The starting design is a 63-residue minibinder that rests its first and third helices against a bacterial CdiA-CT RNase A domain-containing protein from Bacillus.

Target sequence: MKRHVGKTDEELSQRLKKDLKITGSSTFKDRATAEKVASEVLKDPKNIKKVEKWLSDPKSRPTLALRYKGNGDVLGRSIERGSNTAEDVTNAKIVLKKGKDGEYILTGYPIK

Starting binder sequence: QSFEESFKEVRKARRKIKKSKSLEEALKIARKTLFEIEKKNPSFVKIAYLMLKRAIKKKFGLQ

This is the structural model for those sequences.
Amino acid sequence: MKRHVGKTDEELSQRLKKDLKITGSSTFKDRATAEKVASEVLKDPKNIKKVEKWLSDPKSRPTLALRYKGNGDVLGRSIERGSNTAEDVTNAKIVLKKGKDGEYILTGYPIK
Amino acid sequence: QSFEESFKEVRKARRKIKKSKSLEEALKIARKTLFEIEKKNPSFVKIAYLMLKRAIKKKFGLQ
Repeated sequence: MKRHVGKTDEELSQRLKKDLKITGSSTFKDRATAEKVASEVLKDPKNIKKVEKWLSDPKSRPTLALRYKGNGDVLGRSIERGSNTAEDVTNAKIVLKKGKDGEYILTGYPIK
Repeated sequence: QSFEESFKEVRKARRKIKKSKSLEEALKIARKTLFEIEKKNPSFVKIAYLMLKRAIKKKFGLQ
């Protein structure tokens, strides 16, 4: 998640310029916020059930996206491709991936 | 303990399970790992259990 923590609006904009395949660039405001989101997502019983189903199915996709619906508090900032301005965002996504040596957090970032 | 660090701990245990020579050895590794996760990051215990269970089932051909 380092790529999505504590980035300035300029850094978000530069990432959009360097990576033409992404539709947006976002950052959690700090590491404490990112860790809190990961904790809430991964302790949620509904998400634990999704993880259990994902891991027990040998044919499941290599990644699992888990959404965090916030309470309106700002988690970070985002710039969408085609926009000149960053905006505050209050929700998030945590993506897990099946790895050679076990599962891990592939990425996490805030969203609208 | 961060969730990324907790995932790393479980992945380290999975590598040890892959090298284990018996189900008993693998279960000891899993139990020790879960005990440490419970102390350091109790919110992660359920997912750690699922990861370790899957690793043991894969190593020993279990359902």

On binder helix 1, Phe3 and Phe7 lie against target Leu42 and its surroundings, while Arg11, Arg14 and Arg15 face the loop around target Asp101. Helix 3 runs along the target's helical surface from Lys43 to Leu55. All structures and binding effects here come from computer modelling rather than measurement. Each step makes one substitution in the parent sequence, the best design so far, and only an improvement is carried forward.

What does R15I, on binder helix 1, do?

Result: It is expected to make little difference. Arg15 forms a salt bridge with target Asp101; isoleucine still touches that residue but cannot pair with its charge. The bridge appears dispensable here.

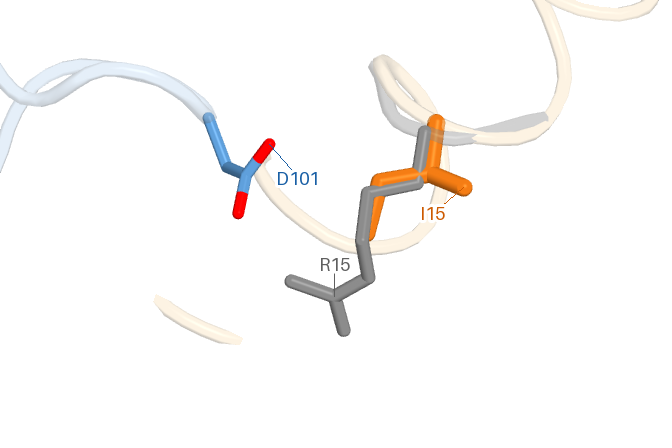
R15I beside target Asp101, with the old side chain in gray, the new one in orange and the target in blue. These views use one predicted model apiece and draw its polar contacts as dashes; the text counts only contacts that most of the models share.

How does F7R, on the same helix, fare?

Result: This is expected to hurt badly. Phe7 nestles among target Leu42, Leu96, Glu103, Tyr104 and Ile105, whereas the arginine variant cannot be placed reliably. A charged group probably suits this largely nonpolar patch poorly.

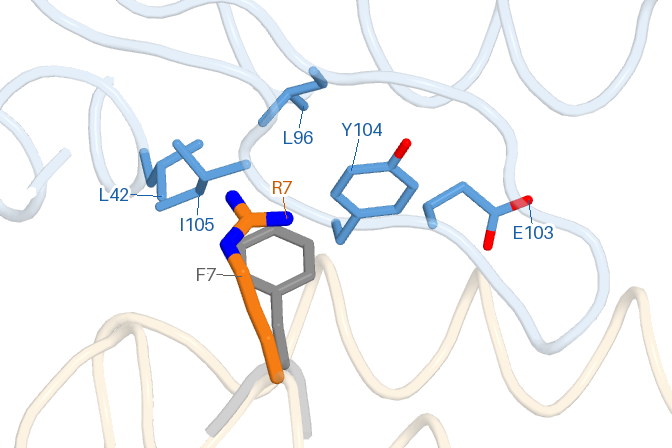
F7R laid onto the earlier design's pose, with target Leu42, Leu96, Glu103, Tyr104 and Ile105.

What follows from S43R, on helix 3?

Result: The substitution is expected to hurt greatly. Binder Ser43 lies against target Lys43, so arginine may bring both crowding and charge repulsion, although the variant's own position is uncertain.

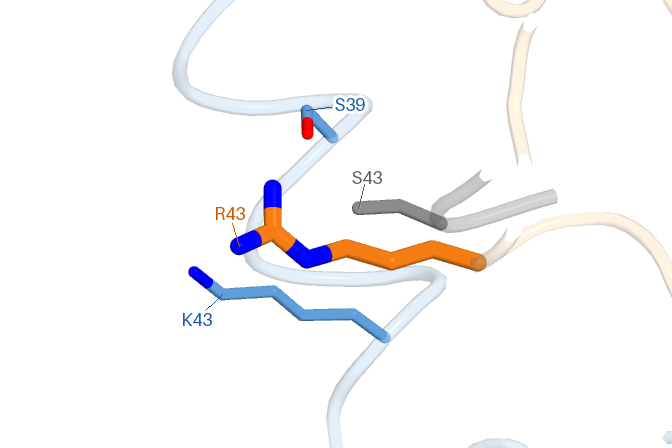
S43R near target Ser39 and Lys43.

What is the effect of M51D, farther along helix 3?

Result: Aspartate is expected to hurt. Met51 rests on target Glu103, and no dependable arrangement emerges for its replacement. Bringing two negative charges together is a plausible cause.

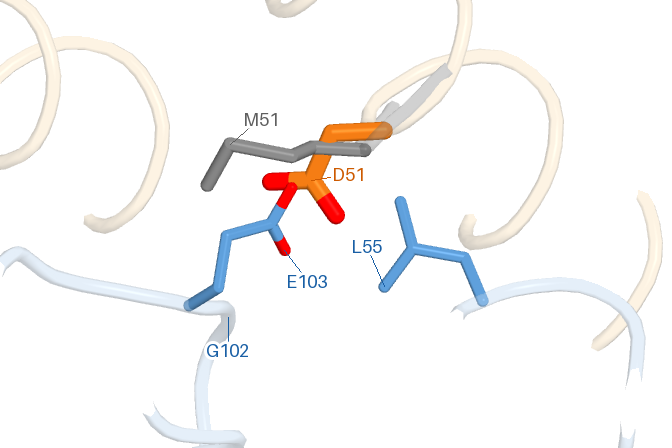
M51D with target Leu55, Gly102 and Glu103.

How does F7L compare with the parent sequence?

Result: It is expected to hurt. Leucine keeps the position nonpolar, yet the variant has no well-defined placement. The smaller side chain may fail to span the patch between target Leu42 and Ile105 as the ring does.

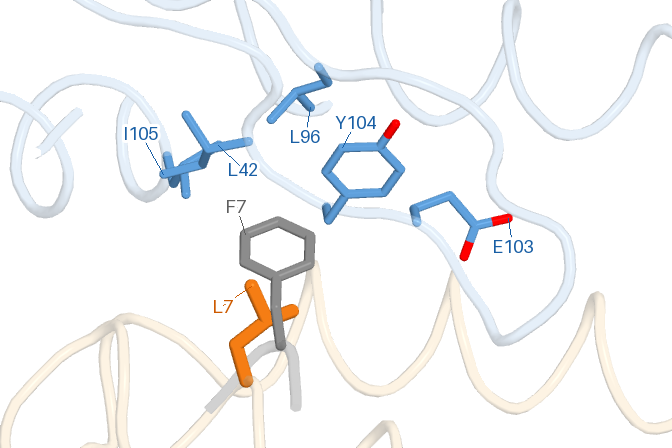
F7L among target Leu42, Leu96, Glu103, Tyr104 and Ile105.

What happens with R11Y, on helix 1?

Result: Tyrosine is expected to hurt severely. Arg11 lies along target Asp101, Gly102 and Tyr104; the variant's contacts are uncertain. A flexible, positive side chain seems better matched to this acidic stretch than a rigid ring.

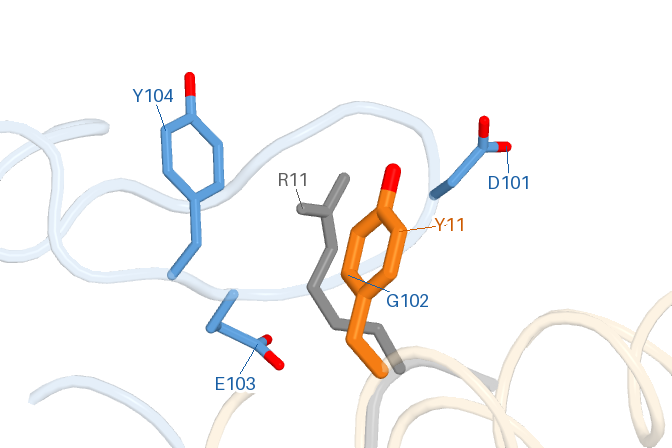
R11Y alongside target Asp101, Gly102, Glu103 and Tyr104.

What does R14N, one turn along, bring?

Result: This step is expected to help greatly, and Asn14 enters the parent sequence. Arg14 touches target Asp101 and Gly102 and forms a salt bridge with Glu103. The shorter asparagine instead hydrogen-bonds to the backbone of Asp101. Meanwhile, binder Arg11 leaves target Tyr104 and gains a hydrogen bond to the backbone of Glu103. These backbone bonds may be worth more than the lost charge pair.

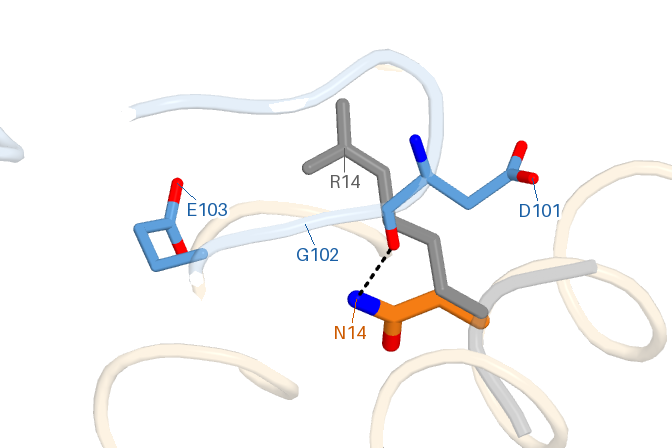
R14N with target Asp101, Gly102 and Glu103.

How does the design respond to M51N?

Result: Asparagine is expected to hurt badly here. It keeps methionine's contact with target Glu103 and even adds a hydrogen bond to it. That bond may not repay the cost of stripping water from a polar amide and giving up nonpolar surface.

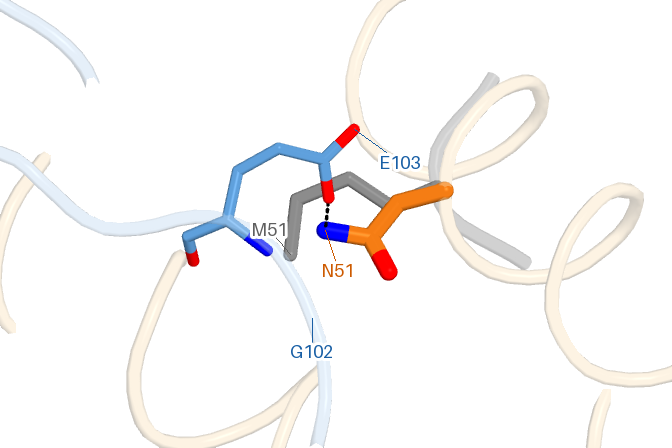
M51N next to target Gly102 and Glu103.

What comes of I47F, on helix 3?

Result: The change is expected to hurt. Ile47 touches target Ile48 and Val51, while phenylalanine reaches Leu42, Val51 and Leu96. Binder Ser43 trades its contact with target Lys43 for a hydrogen bond to Ser39. Binder Phe7 loses target Leu96, which suggests that the new ring competes for its space.

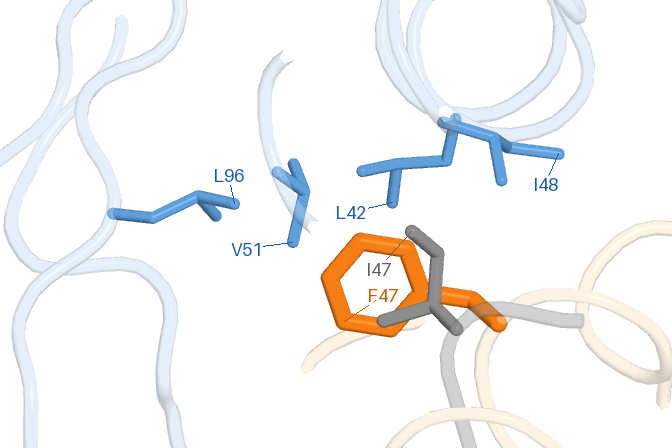
I47F among target Leu42, Ile48, Val51 and Leu96.

What about A48L, at the next binder position?

Result: It is expected to hurt considerably. Neither alanine nor leucine keeps up a contact with the target, so the effect is presumably indirect, perhaps through altered helix packing. Binder Phe3 picks up target Met1, Glu35 and Ile105, but binder Phe7 and Ile47 lose target Leu96 and Ile48, respectively.

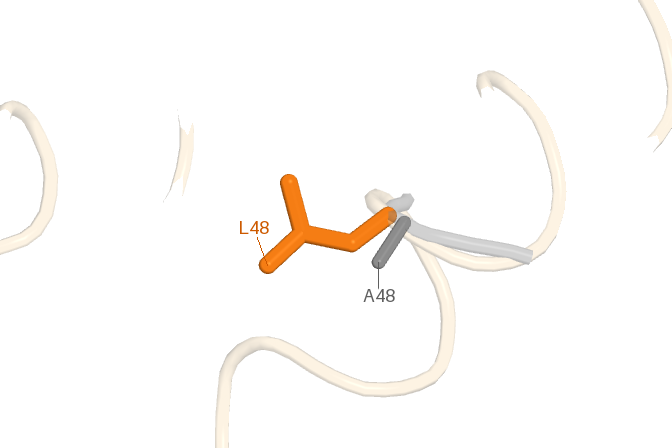
A48L, with no target residue near enough to draw.

How does I47V fare?

Result: Valine is expected to help, and it joins Asn14 in the parent sequence. It touches target Leu42 in place of Ile48 and Val51. Binder Leu50 now meets target Val51, and binder Ser43 rests on target Ser39 and hydrogen-bonds to it. A smaller nonpolar side chain may let helix 3 settle more comfortably.

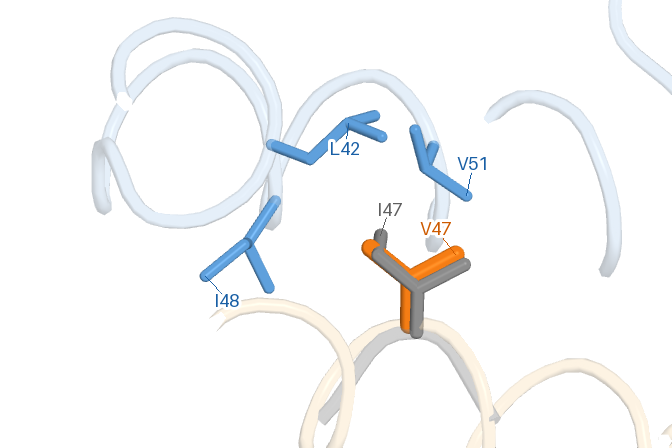
I47V with target Leu42, Ile48 and Val51.

What does K53Y, on helix 3, do?

Result: It is expected neither to help nor to hurt. Lys53 only grazes target Glu52 and tyrosine finds no lasting partner, so little is lost or gained. Lysine stays.

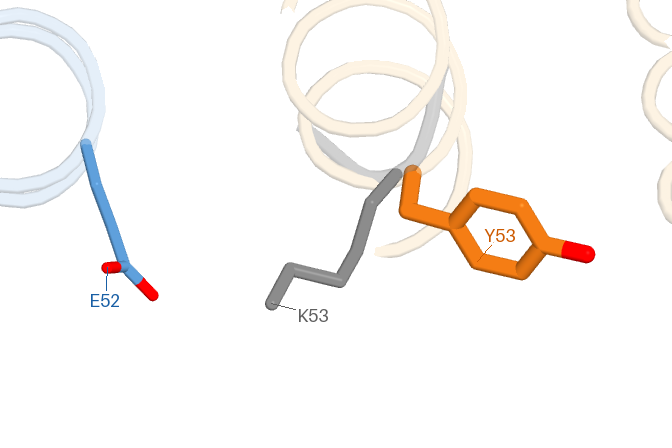
K53Y near target Glu52.

What is the outcome of M51I?

Result: Little change is expected, and Met51 is retained. Where methionine rests on target Glu103, isoleucine just brushes Leu55 and Glu103. Close contact there may therefore be only part of what this position contributes.

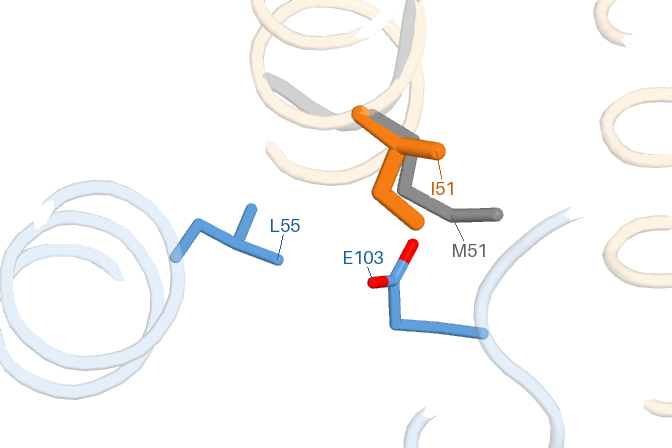
M51I beside target Leu55 and Glu103.

What happens with F7K?

Result: Lysine is expected to hurt severely. Of the ring's target partners it keeps only Ile105, while adding Leu106. Binder Phe3 also loses its backbone hydrogen bond to target Glu35, and binder Arg11 comes away from target Asp101 and Gly102. The ring appears to hold much of helix 1 in place.

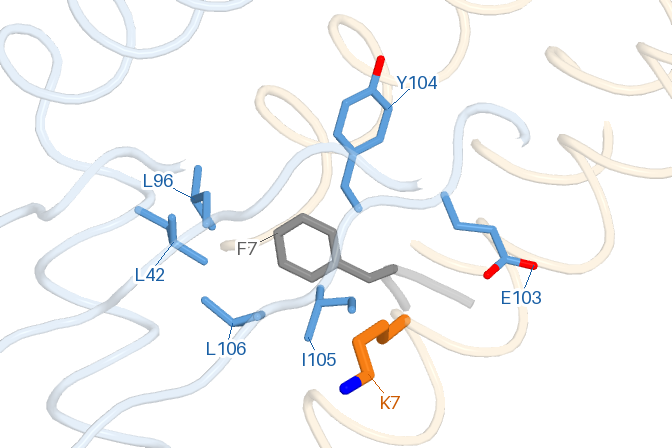
F7K with target Leu42, Leu96, Glu103, Tyr104, Ile105 and Leu106.

How does R11D compare with the parent sequence?

Result: The charge reversal is expected to hurt greatly. Arg11 touches target Asp101 and Gly102 and bonds to the backbone of Glu103, while the variant yields no trustworthy fit. Aspartate lacks arginine's reach and hydrogen-bond donors, and the acidic surroundings probably repel it.

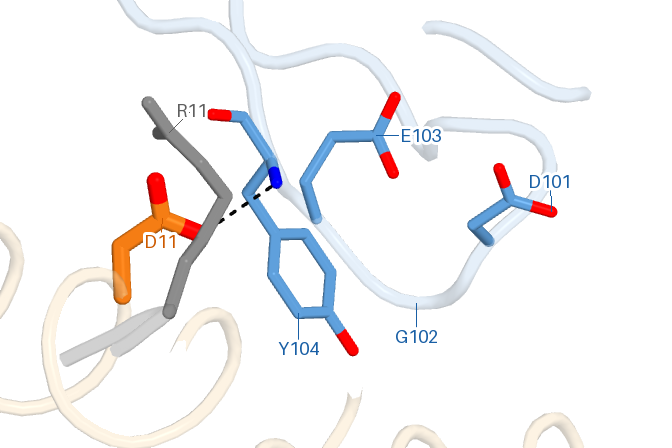
R11D alongside target Asp101, Gly102, Glu103 and Tyr104.

What follows from M51L?

Result: This substitution is expected to hurt. Leucine keeps the contact with target Glu103 and adds Leu55, and binder Phe44 settles onto target Leu42. These contacts do not explain why it fares worse than methionine when isoleucine is tolerated.

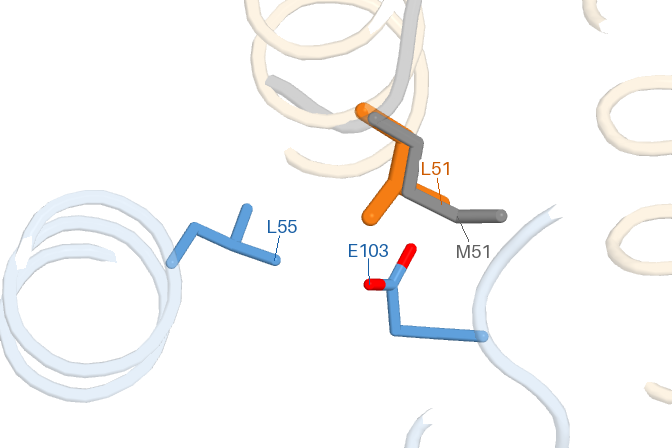
M51L next to target Leu55 and Glu103.

What is the effect of F7V?

Result: Valine is expected to hurt badly. With the ring gone from the patch around target Leu42, Leu96 and Ile105, the binder's placement becomes uncertain. Together with the milder loss for leucine, this suggests that size matters as well as nonpolar character.

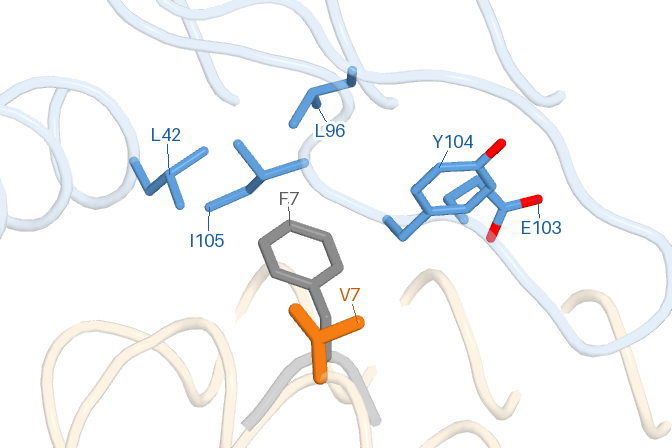
F7V among target Leu42, Leu96, Glu103, Tyr104 and Ile105.

How does the design respond to F44Y, on helix 3?

Result: The step is expected to be neutral, and Phe44 remains. Both rings merely skim target Leu42, and the added hydroxyl finds no evident partner.

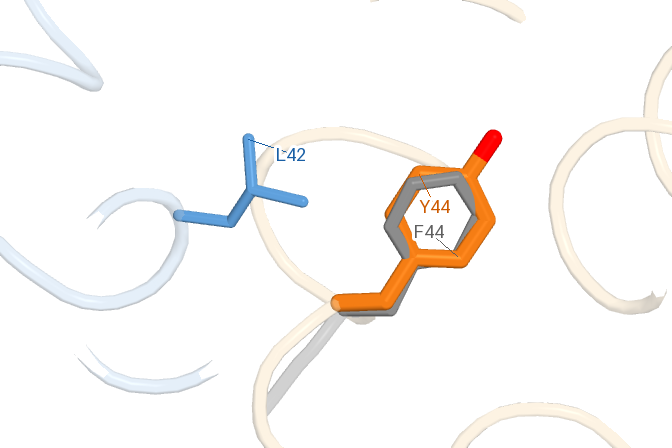
F44Y near target Leu42.

What does S43D do?

Result: Aspartate is expected to help and is carried forward. Like serine, it hydrogen-bonds to target Ser39 and touches Ser39 and Lys43. Farther along the helix, binder Lys53 gains a salt bridge with target Glu52. A negative charge near target Lys43 may be favorable, consistent with arginine's poor showing, although no direct salt bridge to that lysine appears.

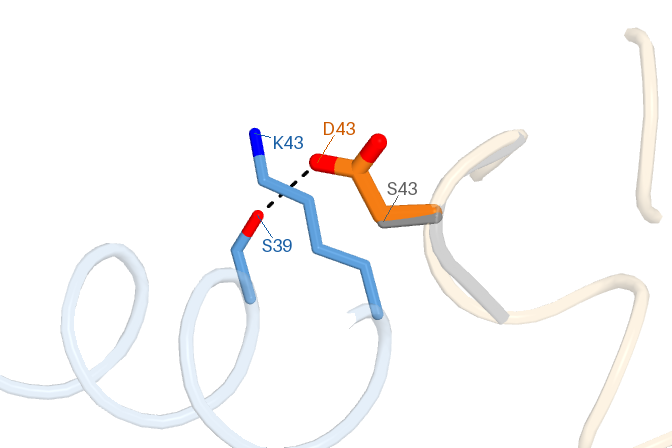
S43D beside target Ser39 and Lys43.

The best design overall combines R14N, I47V and S43D. It is predicted to bind far better than the starting design, and its interface is modelled with confidence.

Final binder sequence: QSFEESFKEVRKANRKIKKSKSLEEALKIARKTLFEIEKKNPDFVKVAYLMLKRAIKKKFGLQ

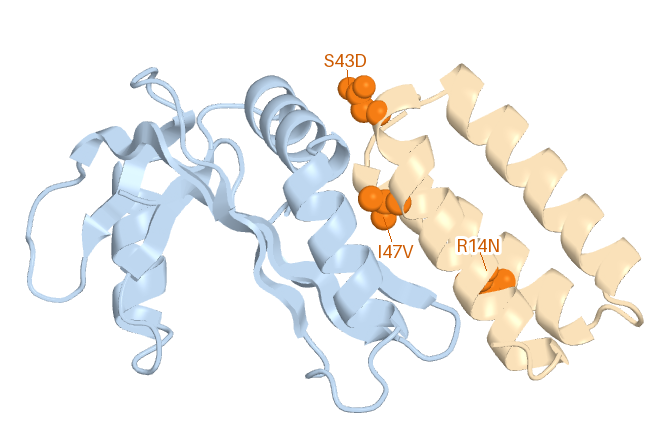
The whole final complex, with the target in pale blue, the binder in pale orange and the side chains that differ from the start as orange spheres.

Against this target, the predictions favor a large nonpolar anchor flanked by well-placed polar groups. On binder helix 1, Phe7 covers the patch around target Leu42, Leu96 and Ile105, with binder Phe3 alongside. A long, positive Arg11 and a short, polar Asn14 bond to the target backbone at Glu103 and Asp101, respectively. On helix 3, they favor a short acidic residue at position 43, a small nonpolar one at 47, and methionine or isoleucine at 51. Binder positions 15, 44 and 53 tolerate the substitutions tried, though Lys53 gains its salt bridge only afterward.

The predictions argue against smaller or charged side chains at binder position 7, tyrosine or aspartate at 11, arginine at 43, extra bulk at 47 or 48, and aspartate, asparagine or leucine at 51.